# Side-chain swaps in a nanobody against an EfeO-type cupredoxin-like domain-containing protein

Target sequence: MMIDRSHTAFVLAIAAFVAPLSAYADEMIHVKLTDNTIQLDSDTAKAGRVTFEVNNAANDNTEHEFVVLKTDVDDAHLPVHKGLVAESRFSKIGEVEDLAQGSTKRLSLKLAPGRYVLICNRPGHYAMGMHTSFIVAR

Starting nanobody (VHH): QVQLVESGGGLVRPGGSLRLSCAASGSTISNYYLGWYRQAPGKQRELVARISDSGSTNYADSVKGRFTISRDNAKNAVYLQMNSLKPEDTAVYYCNAIDVRGDWGEYWGQGTQVTVSS

Predicted complex (target, then binder):
Amino acid sequence: MMIDRSHTAFVLAIAAFVAPLSAYADEMIHVKLTDNTIQLDSDTAKAGRVTFEVNNAANDNTEHEFVVLKTDVDDAHLPVHKGLVAESRFSKIGEVEDLAQGSTKRLSLKLAPGRYVLICNRPGHYAMGMHTSFIVAR
Amino acid sequence: QVQLVESGGGLVRPGGSLRLSCAASGSTISNYYLGWYRQAPGKQRELVARISDSGSTNYADSVKGRFTISRDNAKNAVYLQMNSLKPEDTAVYYCNAIDVRGDWGEYWGQGTQVTVSS
């Protein structure tokens, strides 16, 4: 849903008009980490402050992490060495480490418009499918 | 900037099919992420299907196996084939585009009503 800013309300030229200077709400993206996937309630966000709420919903006792990379490389084709994505080859914007089964952590980032890839970079997890694309629009 | 116009909505009985079309003008769609969203009364707008500029697709769980998104860059259009329609698919359907090679702007159509009812 788009927020319409083009209201026709006429305000008398009073300097007392008080509008919230930062009336936009931060975007909240709910992230569910399963045994082998990253599931998002939205694969896009508007540029600005985005909060990822990351829940490890694995069925077993698997620990996960959640890494935000800014890259134009397709999420399924990141370079992998010994089961790990080579994160040093990318702009890493932020991460959540050590997510125990059933736990939830939040990560708030200021994101510029562009392509992002979200991964779990525990050994072998990326190759099993723990990657997804995320697009930030202006 | 791109303009998006949806068509193909209407009234259909449960189990029926509809094909939505979204015609783009003002810009070519080849470098856009394209999607279909829907919004039922009193509910939040939700993603139905997305197709990337490279052709990769993503579907909401509630529509997997029943709906198919496609793009035709030569006709500057994106489509949603909706099969096995259910009353819960009733909503206004919106075409969405994100310019991933230009201004990174997000653009919306005005929507087309789909009603699935006996």
């Amino acid at each position: 849903m788009m927020i319409d800013r083009s209201h026709t309300a006429f305000v008398l030229a009073i300097a007392a008009f008080v509008a919230p200077l930062s009336a936009y709400a931060d975007e909240m993206i709910h992230v569910k980490l399963t045994d082998n996937t990253i599931q998002l309630d939205s694969d896009t966000a508007k540029a600005g402050r985005v909060t990822f709420e990351v829940n490890n919903a694995a069925n077993d006792n698997t620990e996960h992490e959640f890494v935000v990379l800014k890259t134009d490389v397709d999420d399924a084709h990141l370079p992998v060495h010994k089961g790990l994505v080579a994160e040093s080859r990318f702009s890493k914007i932020g991460e959540v480490e050590d997510l125990a089964q059933g736990s939830t952590k939040r990560l708030s980032l200021k994101l510029a418009p562009g392509r992002y890839v979200l991964i779990c970079n525990r050994p072998g997890h990326y190759a099993m499918g723990m990657h997804t694309s995320f697009i930030v629009a202006r | 900037q791109v303009q998006l116009v949806e068509s193909g909505g209407g009234l259909v009985r449960p189990g029926g099919s509809l094909r939505l079309s979204c015609a783009a003008s003002g810009s070519t769609i080849s470098n856009y992420y394209l999607g279909w969203y829907r919004q039922a009364p009193g509910k939040q707008r939700e993603l139905v299907a997305r197709i990337s500029d490279s052709g990769s697709t993503n579907y909401a769980d509630s529509v997997k196996g029943r709906f198919t998104i496609s793009r035709d860059n030569a006709k500057n259009a994106v489509y949603l084939q909706m099969n096995s329609l259910k009353p819960e698919d009733t909503a206004v359907y919106y075409c969405n585009a994100i310019d991933v090679r230009g201004d990174w702007g997000e653009y919306w159509g005005q929507g087309t009503q789909v009603t699935v009812s006996s």

The site on this EfeO-type cupredoxin-like domain-containing protein comprised strand residues Leu40, Thr44, Lys46, Gly114, Arg115, Ser133, Ile135, Val136 and Ala137, and loop residues Asp41, Ser42, Asp43, Pro113 and Arg138. Numbering runs sequentially along each chain, without an antibody scheme. Every structure and binding effect described here was computed, not measured.

In the starting nanobody, Tyr33 of CDR1 rested on target Ile135, while Arg50 and Asp53 of CDR2 formed salt bridges with target Asp43 and Arg115, respectively. CDR3 laid Ile98, Val100 and Trp104 across the surface around Ile135, hydrogen-bonded to target Arg138, and paired Glu106 with target Lys46. Its Arg101 sat near the like-charged target Arg115.

## Arginine 50 to glutamate

Changing the binder's arginine 50 to glutamate put the first candidate far behind the starting design in the prediction. Arg50 had lain against target Asp43 and formed a salt bridge with it, whereas the variant could not be placed reliably. Facing one carboxylate with another probably turned attraction into repulsion.

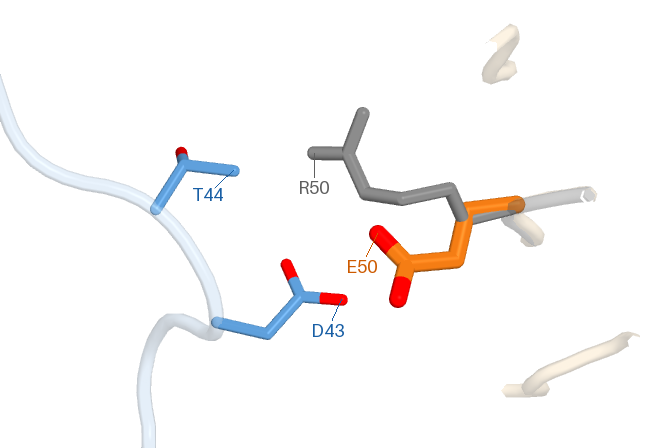
Arginine 50 to glutamate, laid onto the earlier pose near target Asp43 and Thr44, with the old side chain gray, the new one orange and target residues blue. Dashes in these pictures mark polar contacts in a single prediction; the discussion ignores those that don't recur across predictions.

## Arginine 50 to tyrosine

With arginine 50 changed to tyrosine, predicted binding was much weaker than at the start, and the binder's position was again uncertain. Tyrosine is large and can donate a hydrogen bond, but it carries no positive charge for target Asp43. Merely avoiding repulsion appeared insufficient, and the starting design was kept.

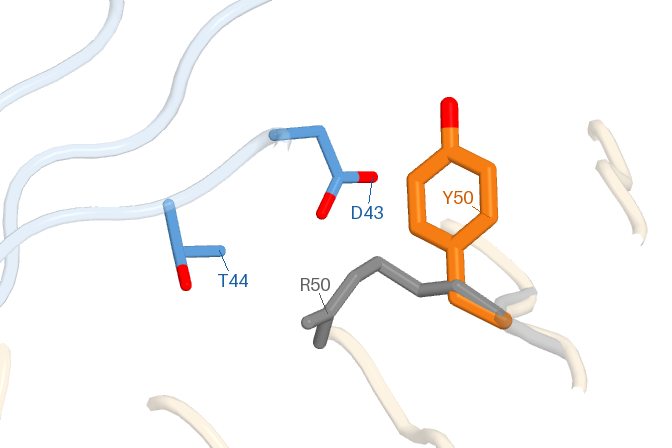
Arginine 50 to tyrosine, overlaid on the earlier pose beside target Asp43 and Thr44.

## Tryptophan 104 to phenylalanine and glycine 105 to alanine

This candidate combined two CDR3 swaps, tryptophan 104 to phenylalanine and glycine 105 to alanine, and came out ahead in the prediction. The smaller ring no longer packed against target Pro113 or Arg138, but it still covered Gly114, Arg115 and Ile135 and kept the backbone-to-backbone hydrogen bond with Arg138. Ala105, like the glycine, only grazed Arg138. Elsewhere, binder Glu106 gained contact with target Ala137, and binder Asp103 lost its backbone hydrogen bond to Arg138.

The ring may have fitted better, or alanine may have stiffened the loop, but neither swap was tested alone. Both were carried forward in what became the best design so far.

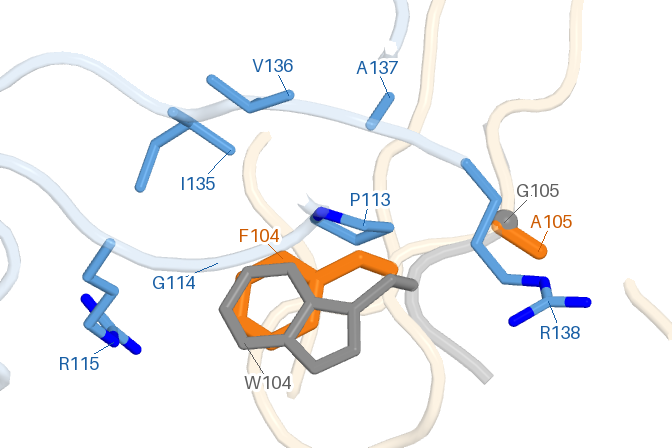
Tryptophan 104 to phenylalanine and glycine 105 to alanine, with target Pro113 to Arg115 and Ile135 to Arg138.

## Glutamate 106 to lysine

Swapping glutamate 106 for lysine left the candidate far behind the best design so far in the prediction. The glutamate had paired with target Lys46 and touched Ala137; with lysine, no dependable binding arrangement emerged. A positive charge next to Lys46 was the likely problem, along with the missing salt bridge.

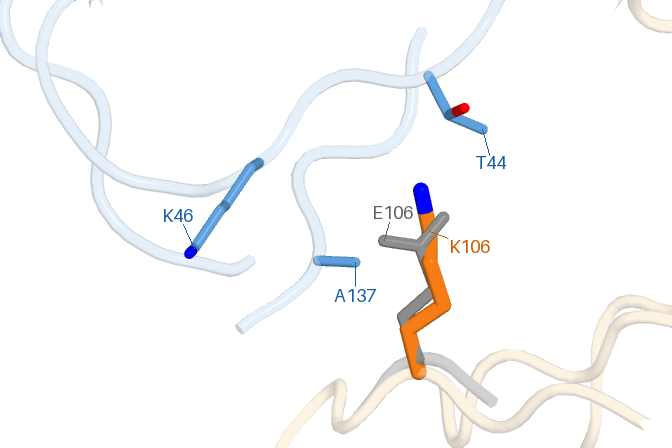
Glutamate 106 to lysine, shown with target Thr44, Lys46 and Ala137.

## Phenylalanine 104 to glutamine

The swap of phenylalanine 104 to glutamine was predicted to weaken binding greatly. The ring had covered target Gly114, Arg115 and Ile135, and without it the modelled complex was too uncertain to assign contacts. A flexible, polar amide was probably a poor substitute for a flat, nonpolar face on this patch.

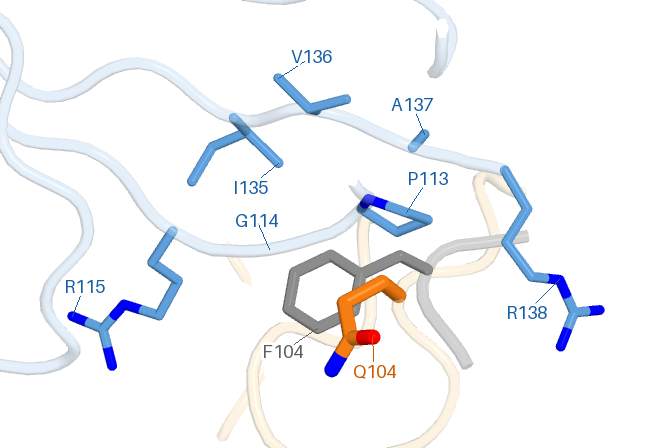
Phenylalanine 104 to glutamine, among target residues including Gly114, Arg115, Ile135 and Arg138.

## Tyrosine 33 to tryptophan

When tyrosine 33 in CDR1 became tryptophan, the binder was predicted to bind more tightly. Tyrosine had packed only on target Ile135, while the larger indole also reached Asp43, Thr44 and Ser133. Binder Asn58 gained a hydrogen bond to Asp43 as well. The wider ring plausibly filled space between the two stretches of target chain, and Trp33 joined the best design so far.

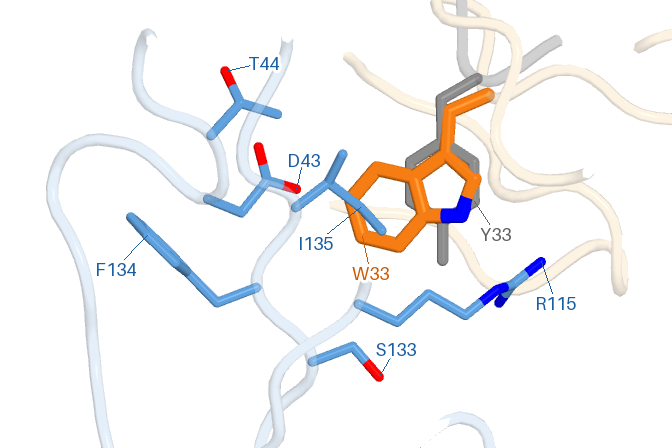
Tyrosine 33 to tryptophan, with nearby target residues including Asp43, Thr44, Ser133 and Ile135.

## Arginine 50 to isoleucine

A candidate changing arginine 50 to isoleucine came out far behind in the prediction. In the best design so far, Arg50 bridged to target Asp43 and both touched and hydrogen-bonded to Thr44. A short, branched hydrocarbon could supply neither polar interaction, which may explain why the variant found no convincing placement.

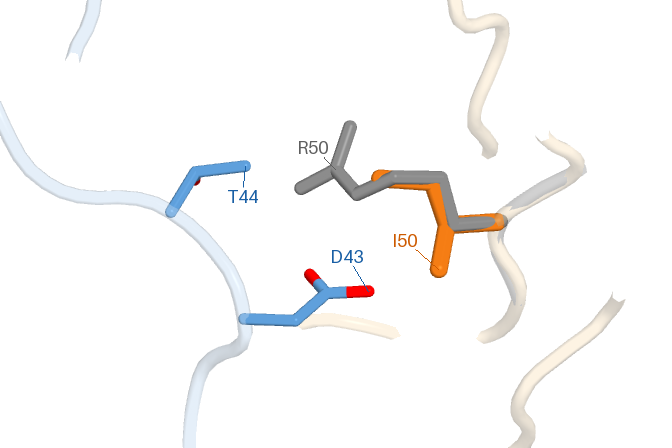
Arginine 50 to isoleucine, superimposed on the earlier pose with target Asp43 and Thr44.

## Arginine 50 to asparagine

Predicted binding also fell steeply when arginine 50 was changed to asparagine, and the binder's orientation was left unresolved. An amide can form hydrogen bonds, but it lacks arginine's reach and charge. Taken together, the swaps here suggested that target Asp43 and Thr44 favored a long, positive hydrogen-bond donor.

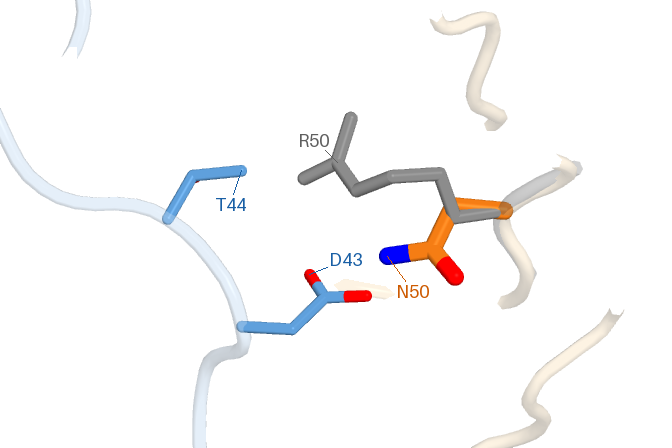
Arginine 50 to asparagine, set onto the earlier pose next to target Asp43 and Thr44.

## Glutamate 106 to proline

Glutamate 106 to proline gave a candidate predicted to bind far more weakly. Proline still touched target Ala137, but the salt bridge to Lys46 disappeared, and binder Val100 lost contact with target Arg115. Losing the bridge was common to both swaps at 106 and so the simplest explanation, although proline's rigid backbone may also have disturbed CDR3.

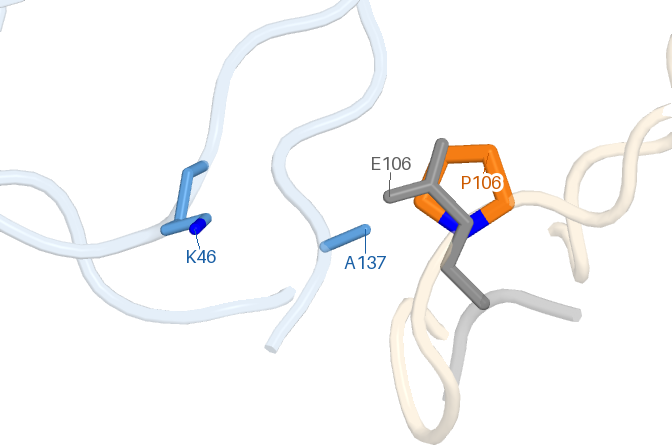
Glutamate 106 to proline, beside target Lys46 and Ala137.

## Arginine 50 to asparagine and valine 100 to glutamate

Together, arginine 50 to asparagine and valine 100 to glutamate finished far behind in the prediction. Arg50 had engaged target Asp43 and Thr44, and Val100 had rested on Arg115 and Ile135; the variant gave no trustworthy contacts to compare. Since Asn50 alone had already caused a large predicted loss, the effect of Glu100 remained unknown, beyond its not rescuing the design.

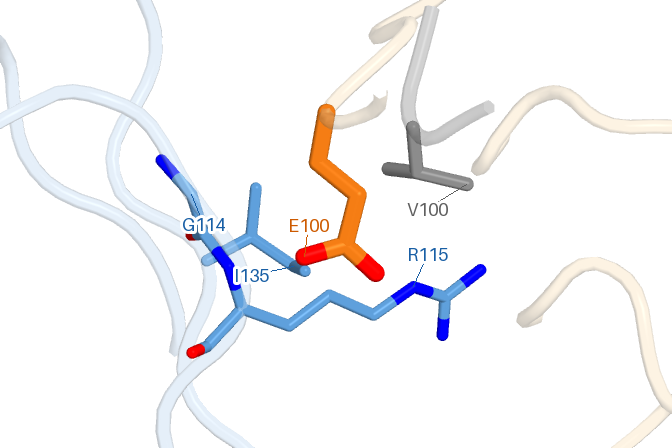
Valine 100 to glutamate, laid onto the earlier pose near target Gly114, Arg115 and Ile135.

## Asparagine 58 to leucine

Changing asparagine 58 to leucine moved the candidate ahead in the prediction. This CDR2 position gave up a hydrogen bond to target Asp43 and instead packed against Ser42 and Asp43. A hydrogen bond near the edge of an interface competes with water, so covering the loop may have been worth more. Leu58 was retained in the best design so far.

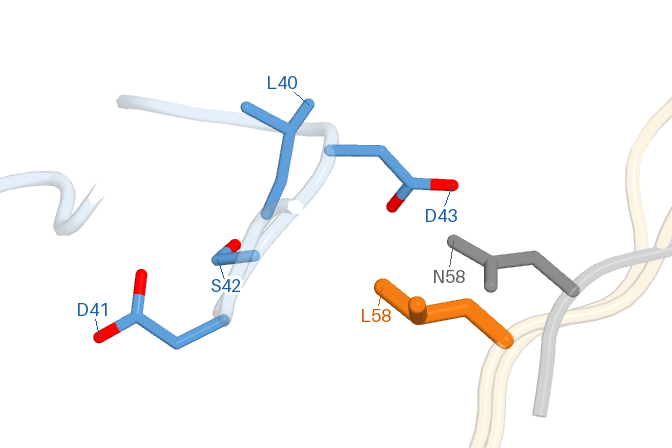
Asparagine 58 to leucine, against the target stretch from Leu40 to Asp43.

## Aspartate 53 to glutamate

Aspartate 53 to glutamate left predicted binding essentially unchanged. Both acids formed a salt bridge with target Arg115, whose flexible side chain could presumably accommodate the extra length. With no clear gain, Asp53 stayed.

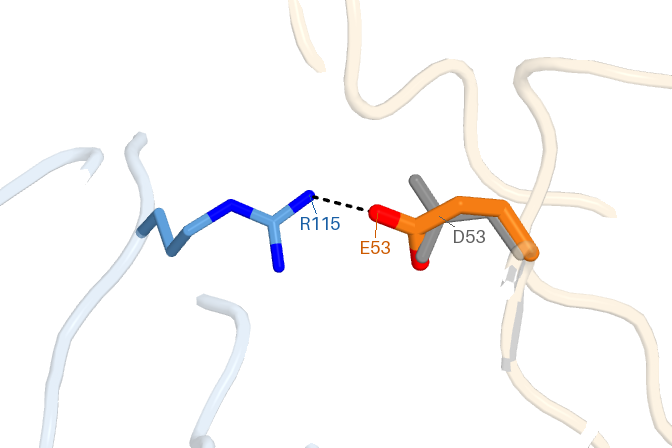
Aspartate 53 to glutamate near target Arg115, with the old binder laid onto the new pose.

## Aspartate 53 to asparagine

With aspartate 53 changed to asparagine, the candidate was predicted to bind more weakly, though the drop was milder than those at position 50. The salt bridge to target Arg115 vanished, and the amide made no lasting contact in its place. Asparagine nearly matches aspartate in shape, so charge appeared to matter more than length here.

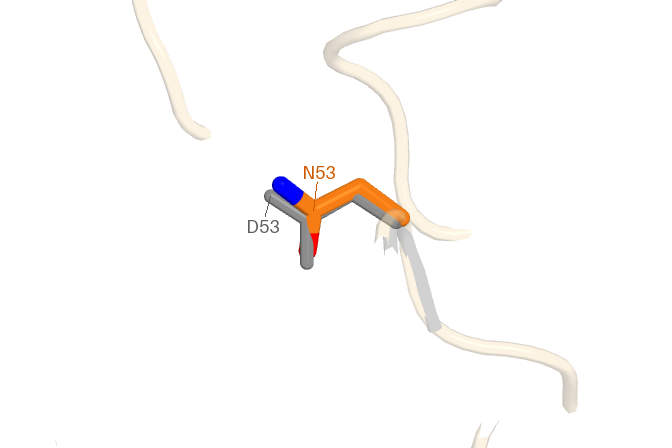
Aspartate 53 to asparagine, with the old binder laid onto the new pose and no target residue close enough to draw.

## Phenylalanine 104 to isoleucine

The candidate changing phenylalanine 104 to isoleucine trailed far behind in the prediction. Isoleucine touched target Gly114 and Ala137, but lost the packing on Arg115 and Ile135 and the backbone hydrogen bond with Arg138. Binder Ile98 also came away from target Ile135 and Ala137. Nonpolar character alone seemed inadequate: a flat ring probably helped seat the neighboring part of CDR3 too.

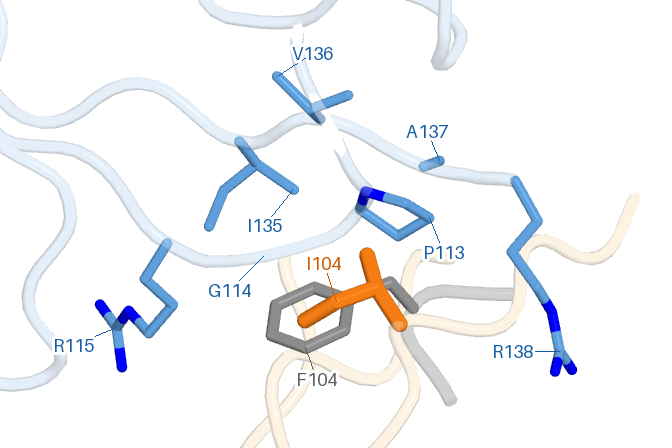
Phenylalanine 104 to isoleucine, with target residues including Gly114, Arg115, Ile135, Ala137 and Arg138.

## Leucine 58 to serine and phenylalanine 104 to serine

Changing leucine 58 to serine and phenylalanine 104 to serine produced a design predicted to bind much more weakly. Ser58 held no steady contact where leucine had covered target Ser42 and Asp43. Ser104 touched Pro113, hydrogen-bonded to the Gly114 backbone and kept the backbone bond with Arg138, but lost the ring's packing. The binder shifted, and its Arg50 stopped packing on target Thr44. The new hydrogen bond apparently could not offset the lost surface, though the two swaps' shares could not be separated.

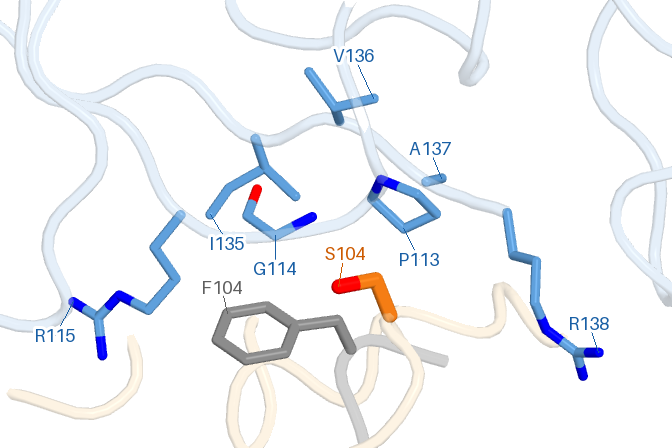
Phenylalanine 104 to serine, with target Pro113 to Arg115 and Ile135 to Arg138.

## The final design and what the target favored

Final nanobody: QVQLVESGGGLVRPGGSLRLSCAASGSTISNYWLGWYRQAPGKQRELVARISDSGSTLYADSVKGRFTISRDNAKNAVYLQMNSLKPEDTAVYYCNAIDVRGDFAEYWGQGTQVTVSS

The best design overall carried tyrosine 33 to tryptophan, asparagine 58 to leucine, tryptophan 104 to phenylalanine and glycine 105 to alanine. It came out far ahead of the start in the prediction, with a confidently modelled interface.

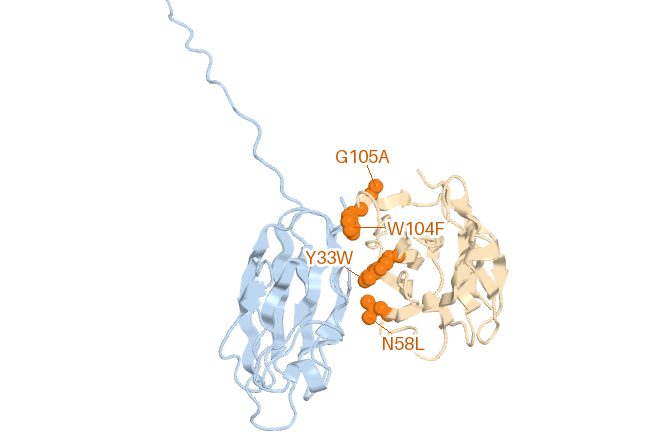
The whole final complex, with the target pale blue, the binder pale orange and the side chains that differ from the start as orange spheres.

The predictions favored a packed center around target Ile135, flanked by complementary charges. On the binder, that meant arginine at 50 for target Asp43 and Thr44, glutamate at 106 for Lys46, and either acid at 53 for Arg115. Removing or reversing these charges was unfavorable in every case tried, most sharply at 50 and 106.

For packing, the predictions favored tryptophan at 33, leucine at 58 and an aromatic ring at 104, with phenylalanine preferred there when accompanied by Ala105. Binder Ile98 and Val100 completed the cover over target Ile135, and Asp103 had regained its backbone hydrogen bond to Arg138, but none of these three was varied alone. Besides losing a salt bridge, the main thing to avoid was trading the ring at 104 for a polar or branched side chain.